Biochemist: The target is a DUF465 domain-containing protein from Acidobacteriota: MPESANGPDSGFRPLDKHAMDMSTADPVRDELLRTSQQFRDLVNQHAEHEKRLSELQHLSFPSDEEQNEETVLKRQKLAIKDEIYAMMHHAQAGH

The starting nanobody, numbered sequentially along the chain, is: QVQLVESGGGLVQPGRSLRLSCAASGYTLRNGSLAWYRQAPGKQRELVASITSSGGTAYADSVKGRFTISRDNGKNTVYLQMNSLKPEDTAVYYCNVNHNGYWGQGTQVTVSS

In silico complex, binder last:
């Protein structure tokens, strides 16, 4: 008497964000993720900034301190993204 | 594990200066975005100063022109130079990497006559 598909599904994980990104996979990025700790650190920094920004952006009435933090983090996220792309361009240029 | 150790706090008179330091172990600060936050009793923790891995700085309005964040990647250390201290600057100061959830014990700064 198996419950076919109606119970809570702890074995399913929607990967919709990843699936949408996979349409334009970049082999240079994938290689850098495998081989460069510096690149992995930058990607992690970008992700941590996105996480904190999401928290701040869900606030209905942010304080002046929270608004200032959001402004700073947007600038920092852009700077980190620029560094990621610079590393990818250098790797692509062949040395 | 990343460990952050803040130092350099103390009791000082208004108008004086302090330099805070934060040493990291288990993480190379060169690639991190670094920040100082502070928390006074009964208040929300607030961002005081930040410096990106590319060197861009930003400051809370209440400290602009008085505080300077800097980094020394060779010593794996971040600094906060605090000039013209005011009683309103009294707080525990924390350094932070990548604005994440890792916090040390902080260092107490007390500005009082």
């Amino acid at each position: 008497m198996p419950e076919s598909a109606n119970g809570p599904d702890s074995g399913f994980r929607p990967l919709d964000k990843h699936a949408m990104d996979m349409s334009t996979a970049d082999p240079v990025r994938d290689e850098l993720l495998r081989t460069s700790q510096q690149f992995r650190d930058l990607v992690n920094q970008h992700a941590e900034h996105e996480k904190r920004l999401s928290e701040l952006q869900h606030l209905s009435f942010p304080s002046d301190e929270e608004q200032n933090e959001e402004t700073v983090l947007k600038r920092q996220k852009l700077a980190i993204k620029d560094e990621i792309y610079a590393m990818m361009h250098h790797a692509q240029a062949g040395h | 594990q990343v460990q952050l150790v803040e130092s350099g706090g103390g009791l000082v008179q208004p108008g004086r200066s302090l330099r805070l330091s934060c040493a990291a172990s288990g993480y190379t600060l060169r690639n991190g975005s670094l920040a100082w936050y502070r928390q006074a009793p009964g208040k929300q923790r607030e961002l005081v100063a930040s410096i990106t891995s590319s060197g861009g700085t930003a400051y809370a309005d209440s400290v602009k022109g008085r505080f300077t964040i800097s980094r020394d990647n060779g010593k794996n250390t971040v600094y906060l130079q605090m000039n013209s201290l005011k009683p309103e600057d009294t707080a525990v100061y924390y350094c932070n990497v990548n604005h994440n959830g890792y916090w040390g014990q902080g260092t107490q700064v007390t500005v009082s006559s």

Structural biologist: All the structures and binding outcomes here come from computation, and none is a measurement.

Biochemist: The first trial is N100I, in the nanobody's CDR3. What does the asparagine touch, and how does the swap fare?

Structural biologist: N100 only grazes the target's E48. Predicted binding is reduced, and the variant has no reliable placement on the target. Isoleucine may be a poor neighbor for a charged carboxylate. The starting design remains the parent sequence, the best so far, on which each swap is made.

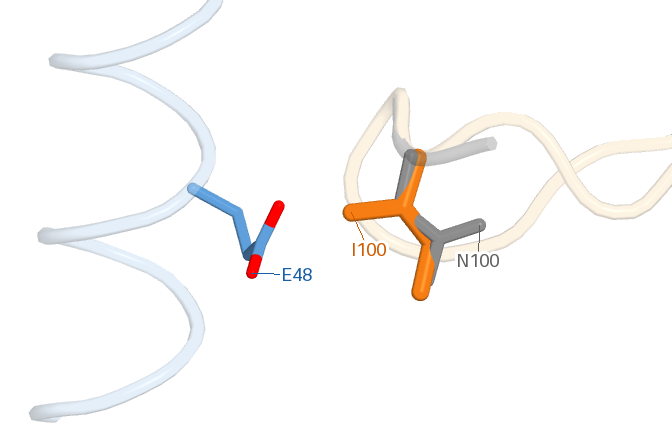
N100I overlaid on the parent pose near target E48, with the old side chain gray, the new one orange and the target blue. The close-ups each come from a single predicted structure, whose polar contacts are dashed; the text follows the consensus of the predictions, so the two can differ.

Biochemist: What about S33Y, in CDR1?

Structural biologist: S33 has a backbone hydrogen bond with the target's Q45. The tyrosine variant is inferior by the score and cannot be docked with confidence. Its ring probably needs more room than this spot offers.

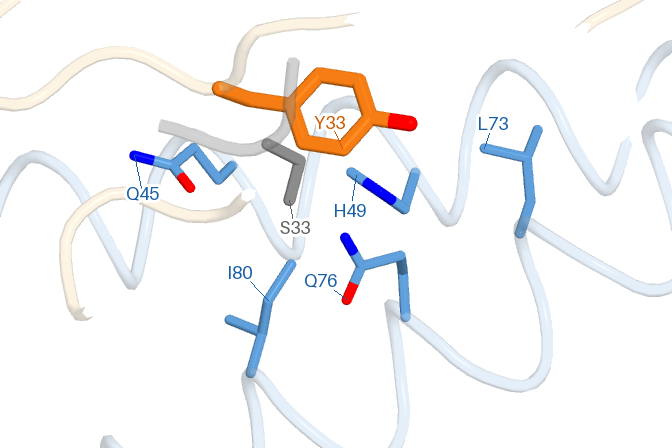
S33Y with target Q45, H49, L73, Q76 and I80.

Biochemist: And Y59V, in CDR2?

Structural biologist: Y59 just brushes the target's N68. Predicted binding is essentially unchanged, so the parent sequence stays. Valine lightly touches the target's V72, and the pose shifts. Binder T52 gains contact with target I80, while around target Q45 the binder's S53 gains a hydrogen bond, S33 trades one for packing, and N98 loses contact. These changes may roughly cancel.

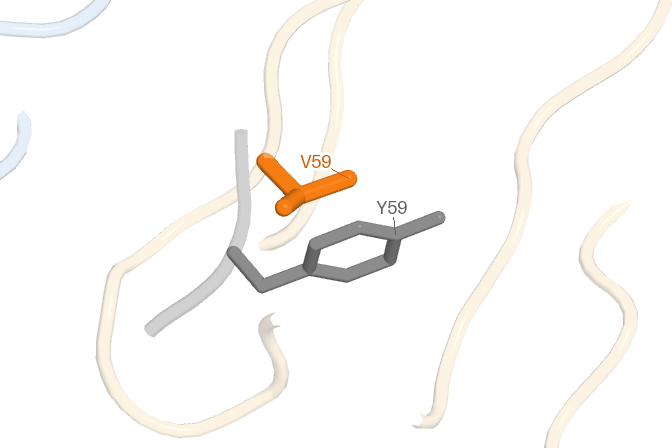
Y59V, with no target residue close enough to draw.

Biochemist: G32S adds a small side chain in CDR1. What happens?

Structural biologist: The glycine has only a glancing contact with the target's Q45. Serine is predicted to stabilize the complex and joins the parent sequence. It touches Q45 just as lightly, but the pose moves: binder S50 gains a backbone hydrogen bond with target Q76, and binder A58 settles against that glutamine. Binder K64 also nears target R75, a like charge. The benefit seems indirect, perhaps because serine restrains the loop.

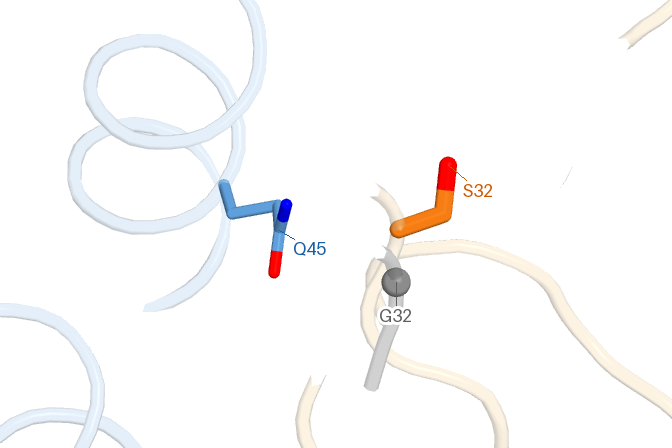
G32S beside target Q45.

Biochemist: How does S53R do, in CDR2?

Structural biologist: S53 sits at the edge of contact with the target's L42, Q45 and E83. Predicted binding is sharply reduced, and no dependable pose emerges. Arginine could in principle pair with E83, but its length may be hard to accommodate here.

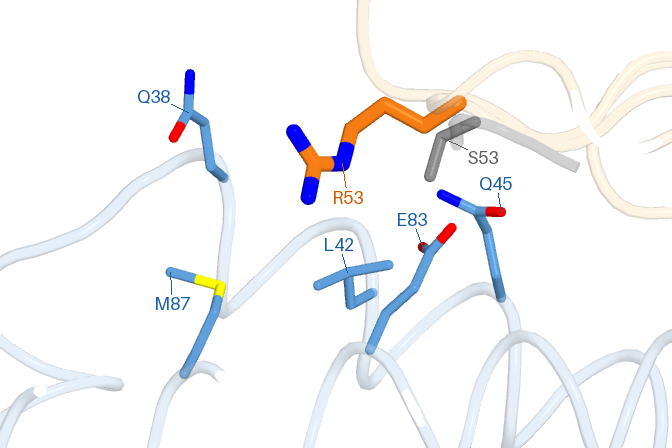
S53R among target Q38, L42, Q45, E83 and M87.

Biochemist: Next door in the same loop, what does T52N do?

Structural biologist: T52 rests against the target's Q76. The swap is predicted to destabilize the complex greatly, leaving its arrangement uncertain. Asparagine lacks threonine's methyl group and branched shape, which may matter for fitting against this helix.

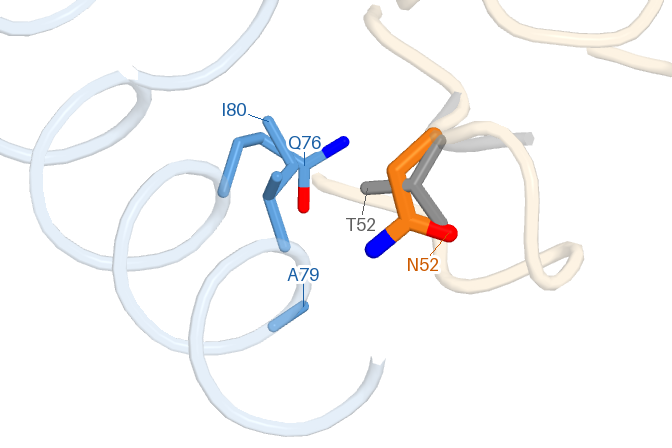
T52N overlaid on the parent pose near target Q76, A79 and I80.

Biochemist: What about A58P, also in CDR2?

Structural biologist: A58 lies against the target's V72 and Q76. Proline is far inferior by the score, with no trustworthy docking. Its ring adds bulk and restricts the backbone, and either could disturb a close fit.

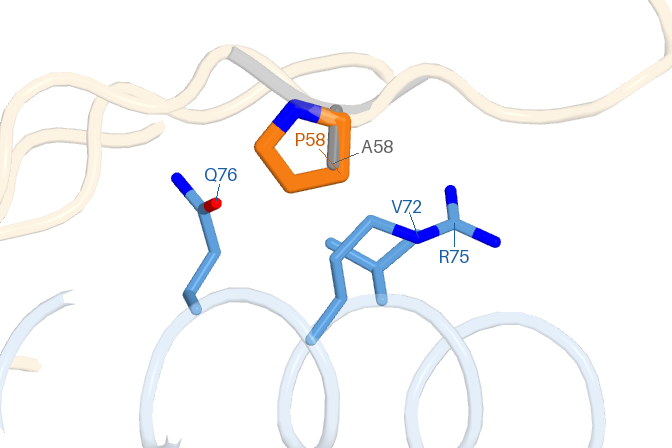
A58P overlaid on the parent pose near target V72, R75 and Q76.

Biochemist: Back in CDR3, how does N100T fare?

Structural biologist: In the current parent sequence, N100 leans on the target's E48. Threonine reduces predicted binding, and the pose is unresolved. Since isoleucine also loses here, polarity alone seems insufficient. Both replacements branch close to the backbone and lack the amide, so the loop may prefer asparagine's shape or hydrogen bonding.

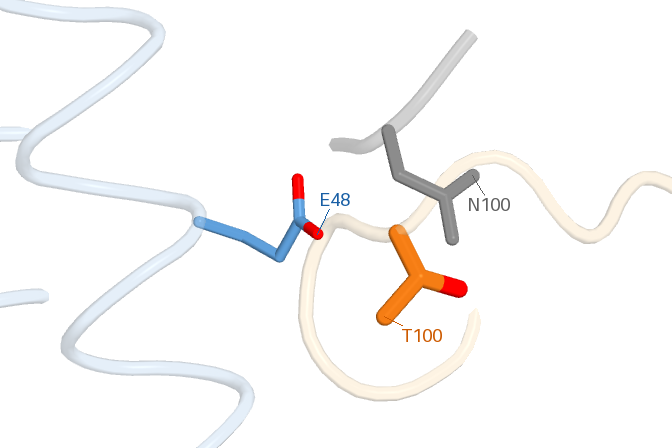
N100T beside target E48.

Biochemist: Y59F removes just a hydroxyl from CDR2. What follows?

Structural biologist: Y59 skims the target's N68 and V72. The variant is much inferior by the score and has no convincing placement. The contacts don't explain this, especially as valine, which also lacks the hydroxyl, is neutral in the earlier parent sequence.

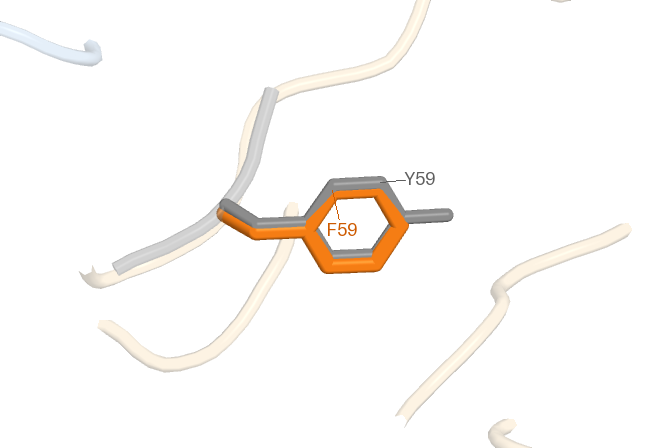
Y59F overlaid on the parent pose, with no target residue close enough to draw.

Biochemist: And A58V?

Structural biologist: This again replaces the binder's alanine against target V72 and Q76. Predicted binding is greatly reduced, and the docking is uncertain. Together with the proline result, that suggests there is little room for more than a methyl group.

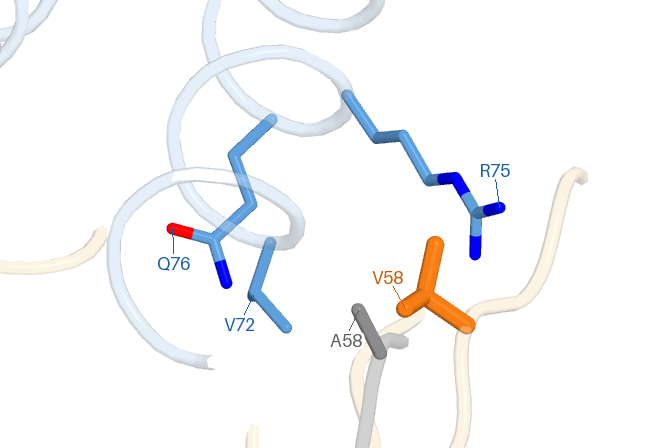
A58V with target V72, R75 and Q76.

Biochemist: What does N31S do, in CDR1?

Structural biologist: N31 contacts the target's Q38 and D41, hydrogen bonds to D41, and has a backbone hydrogen bond with target Q45. Serine improves predicted binding and is carried forward. It gives up Q38 but keeps the D41 contact and both bonds. As the pose shifts, binder T52 meets target I80 and binder S53 gains a backbone hydrogen bond with Q45. The shorter side chain may let CDR2 seat more closely.

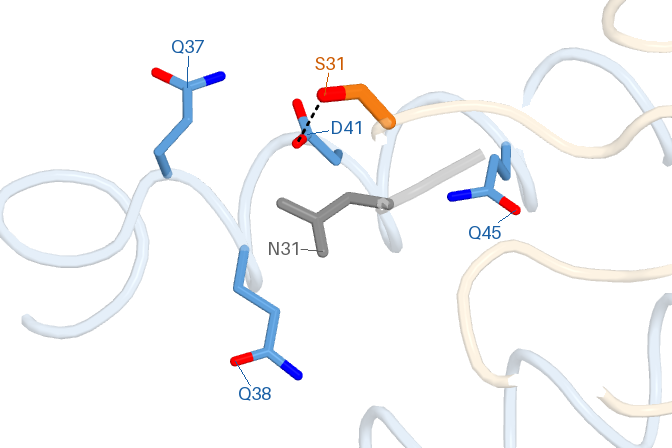
N31S with target Q37, Q38, D41 and Q45.

Biochemist: How about S50P, in CDR2?

Structural biologist: S50 sits against the target's Q76, making both side-chain and backbone hydrogen bonds. Proline is predicted to destabilize the complex severely, and no credible pose is found. It has neither a hydroxyl nor a backbone NH, so it probably cannot keep that bonding, and it may distort the strand.

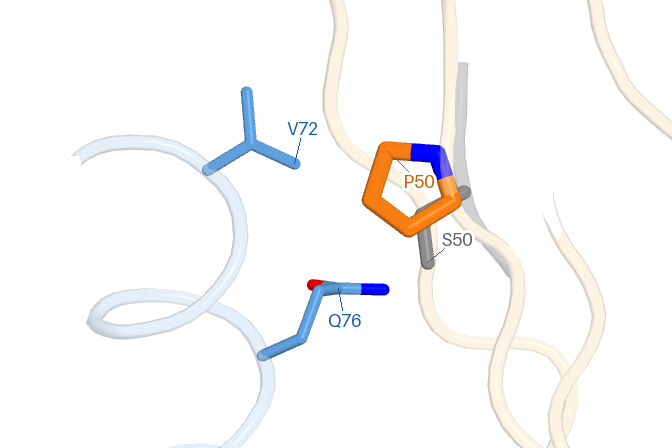
S50P overlaid on the parent pose near target V72 and Q76.

Biochemist: And S50D, at the same position?

Structural biologist: The same serine bonds to target Q76 are at stake. Aspartate is also far inferior by the score, with its placement in doubt. It cannot donate a hydrogen bond as the hydroxyl does, and it would put a charge near the target's V72 and L73. Both swaps point to a need for a small, neutral, polar residue.

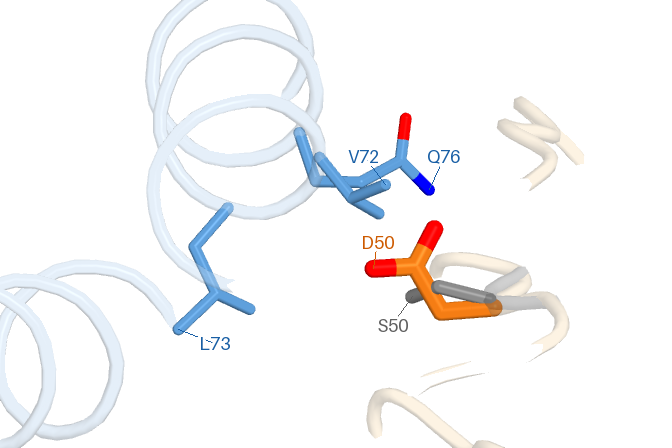
S50D overlaid on the parent pose near target V72, L73 and Q76.

Biochemist: What happens with S32L, in CDR1?

Structural biologist: S32 makes only slight contact with the target's Q45. With leucine, predicted binding is heavily reduced. The new side chain presses on target D41 and the pose shifts. Binder S33 reaches target Q76, binder T52 reaches target A79, and binder V97 gains a backbone hydrogen bond with Q45. However, binder S31 loses its hold on both D41 and Q45. The added bulk seems to displace an anchor worth more than the new contacts.

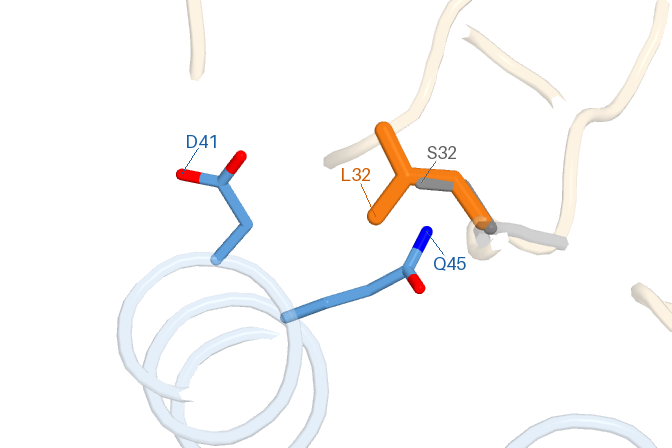
S32L with target D41 and Q45, the old binder overlaid on the new pose.

Biochemist: S54T adds a methyl group in CDR2. How does it fare?

Structural biologist: S54 hydrogen bonds to the target's E83. Threonine is superior by the score and enters the parent sequence. It keeps that bond and now nestles against target Q38, L42 and E83, while binder N100 gains a hydrogen bond to target E48. The methyl probably fills spare space without sacrificing the hydroxyl.

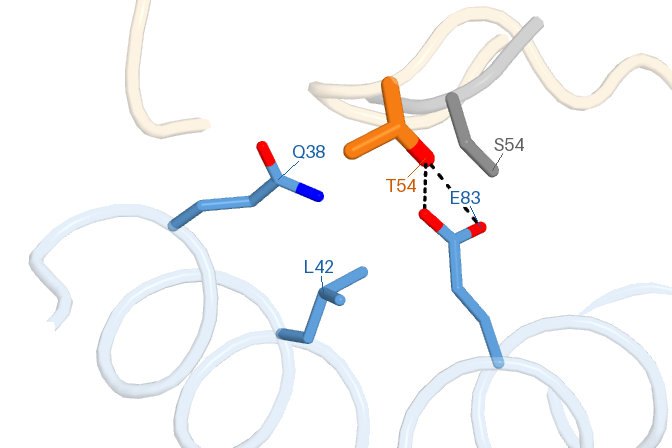
S54T with target Q38, L42 and E83.

Biochemist: What about S32D?

Structural biologist: The binder's serine again only grazes target Q45. Aspartate is predicted to destabilize the complex strongly, and no firm pose results. Its charge could clash with the target's D41, but leucine loses too, so size may be the shared problem. Serine seems enough to shape this loop without crowding it.

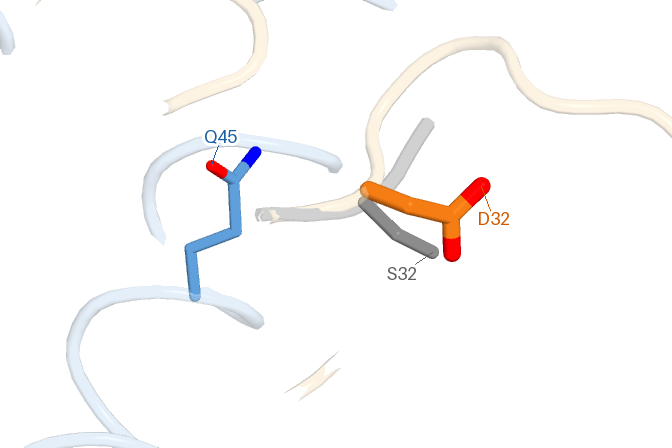
S32D overlaid on the parent pose near target Q45.

Biochemist: How does N98K do, in CDR3?

Structural biologist: N98 lies against the target's E48. Predicted binding is drastically reduced, and the binder cannot be placed reliably. A salt bridge might seem available, but lysine may be too long to make it from here. A nearby opposite charge is no guarantee of a fit.

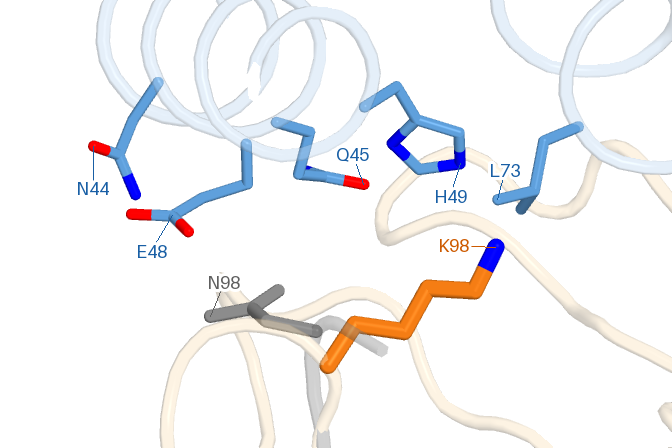
N98K overlaid on the parent pose near target N44, Q45, E48, H49 and L73.

Biochemist: And H99F, beside it?

Structural biologist: H99 rests on the target's H49 and L73. Phenylalanine is predicted to stabilize the complex and is kept. It retains both contacts and adds target R52. Binder T52 regains contact with target Q76, though binder S33 loses its packing against target Q45, and binder N100 its hydrogen bond to target E48. A larger, less polar ring plausibly suits the leucine and the flat faces of histidine and arginine.

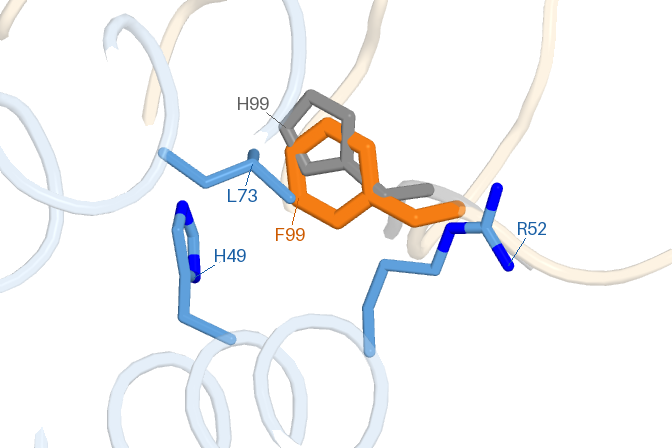
H99F with target H49, R52 and L73.

Biochemist: Which design comes out best overall?

Structural biologist: The one combining N31S, G32S, S54T and H99F. It is far superior to the start by the score, and its interface is predicted with confidence. Its sequence is: QVQLVESGGGLVQPGRSLRLSCAASGYTLRSSSLAWYRQAPGKQRELVASITSTGGTAYADSVKGRFTISRDNGKNTVYLQMNSLKPEDTAVYYCNVNFNGYWGQGTQVTVSS

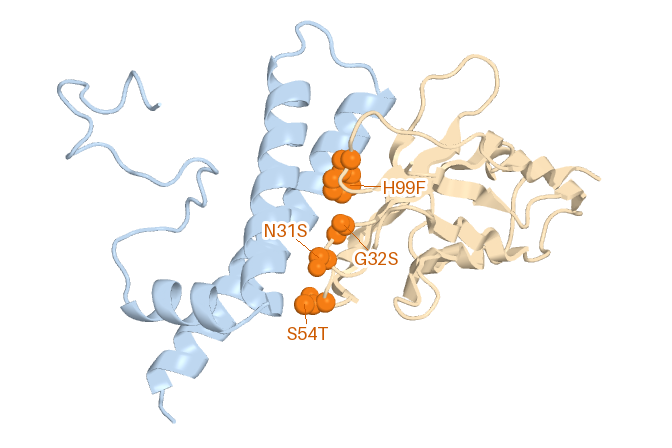
The final complex, with the target pale blue, the binder pale orange and the side chains that differ from the start as orange spheres.

Biochemist: So what does this target want from a binder?

Structural biologist: The predictions favor compact polar side chains along a mostly helical surface, with two glutamines as hubs. The target's Q45 hydrogen bonds with binder S31, S33 and S53, and S31 also holds target D41. The target's Q76 hydrogen bonds with binder S50 and G56 and is flanked by T52 and A58. Serine is favored at binder position 32, apparently for its effect on the pose.

Extra nonpolar surface is favored at two binder positions: threonine at 54, which meets target L42 while bonding to E83, and phenylalanine at 99, against target H49, R52 and L73.

The framework contributes in the model too. Binder Y37 hydrogen bonds to target E69, binder L47 covers target V72 and L73, and binder D61 forms a salt bridge with target R75, although none of these positions is tested by a swap.

The predictions argue against bulky residues at binder positions 32, 33, 53 and 58, proline at 50 or 58, and the charges tried at 32, 50, 53 and 98. They also favor keeping T52, N100 and, for unclear reasons, tyrosine over phenylalanine at 59.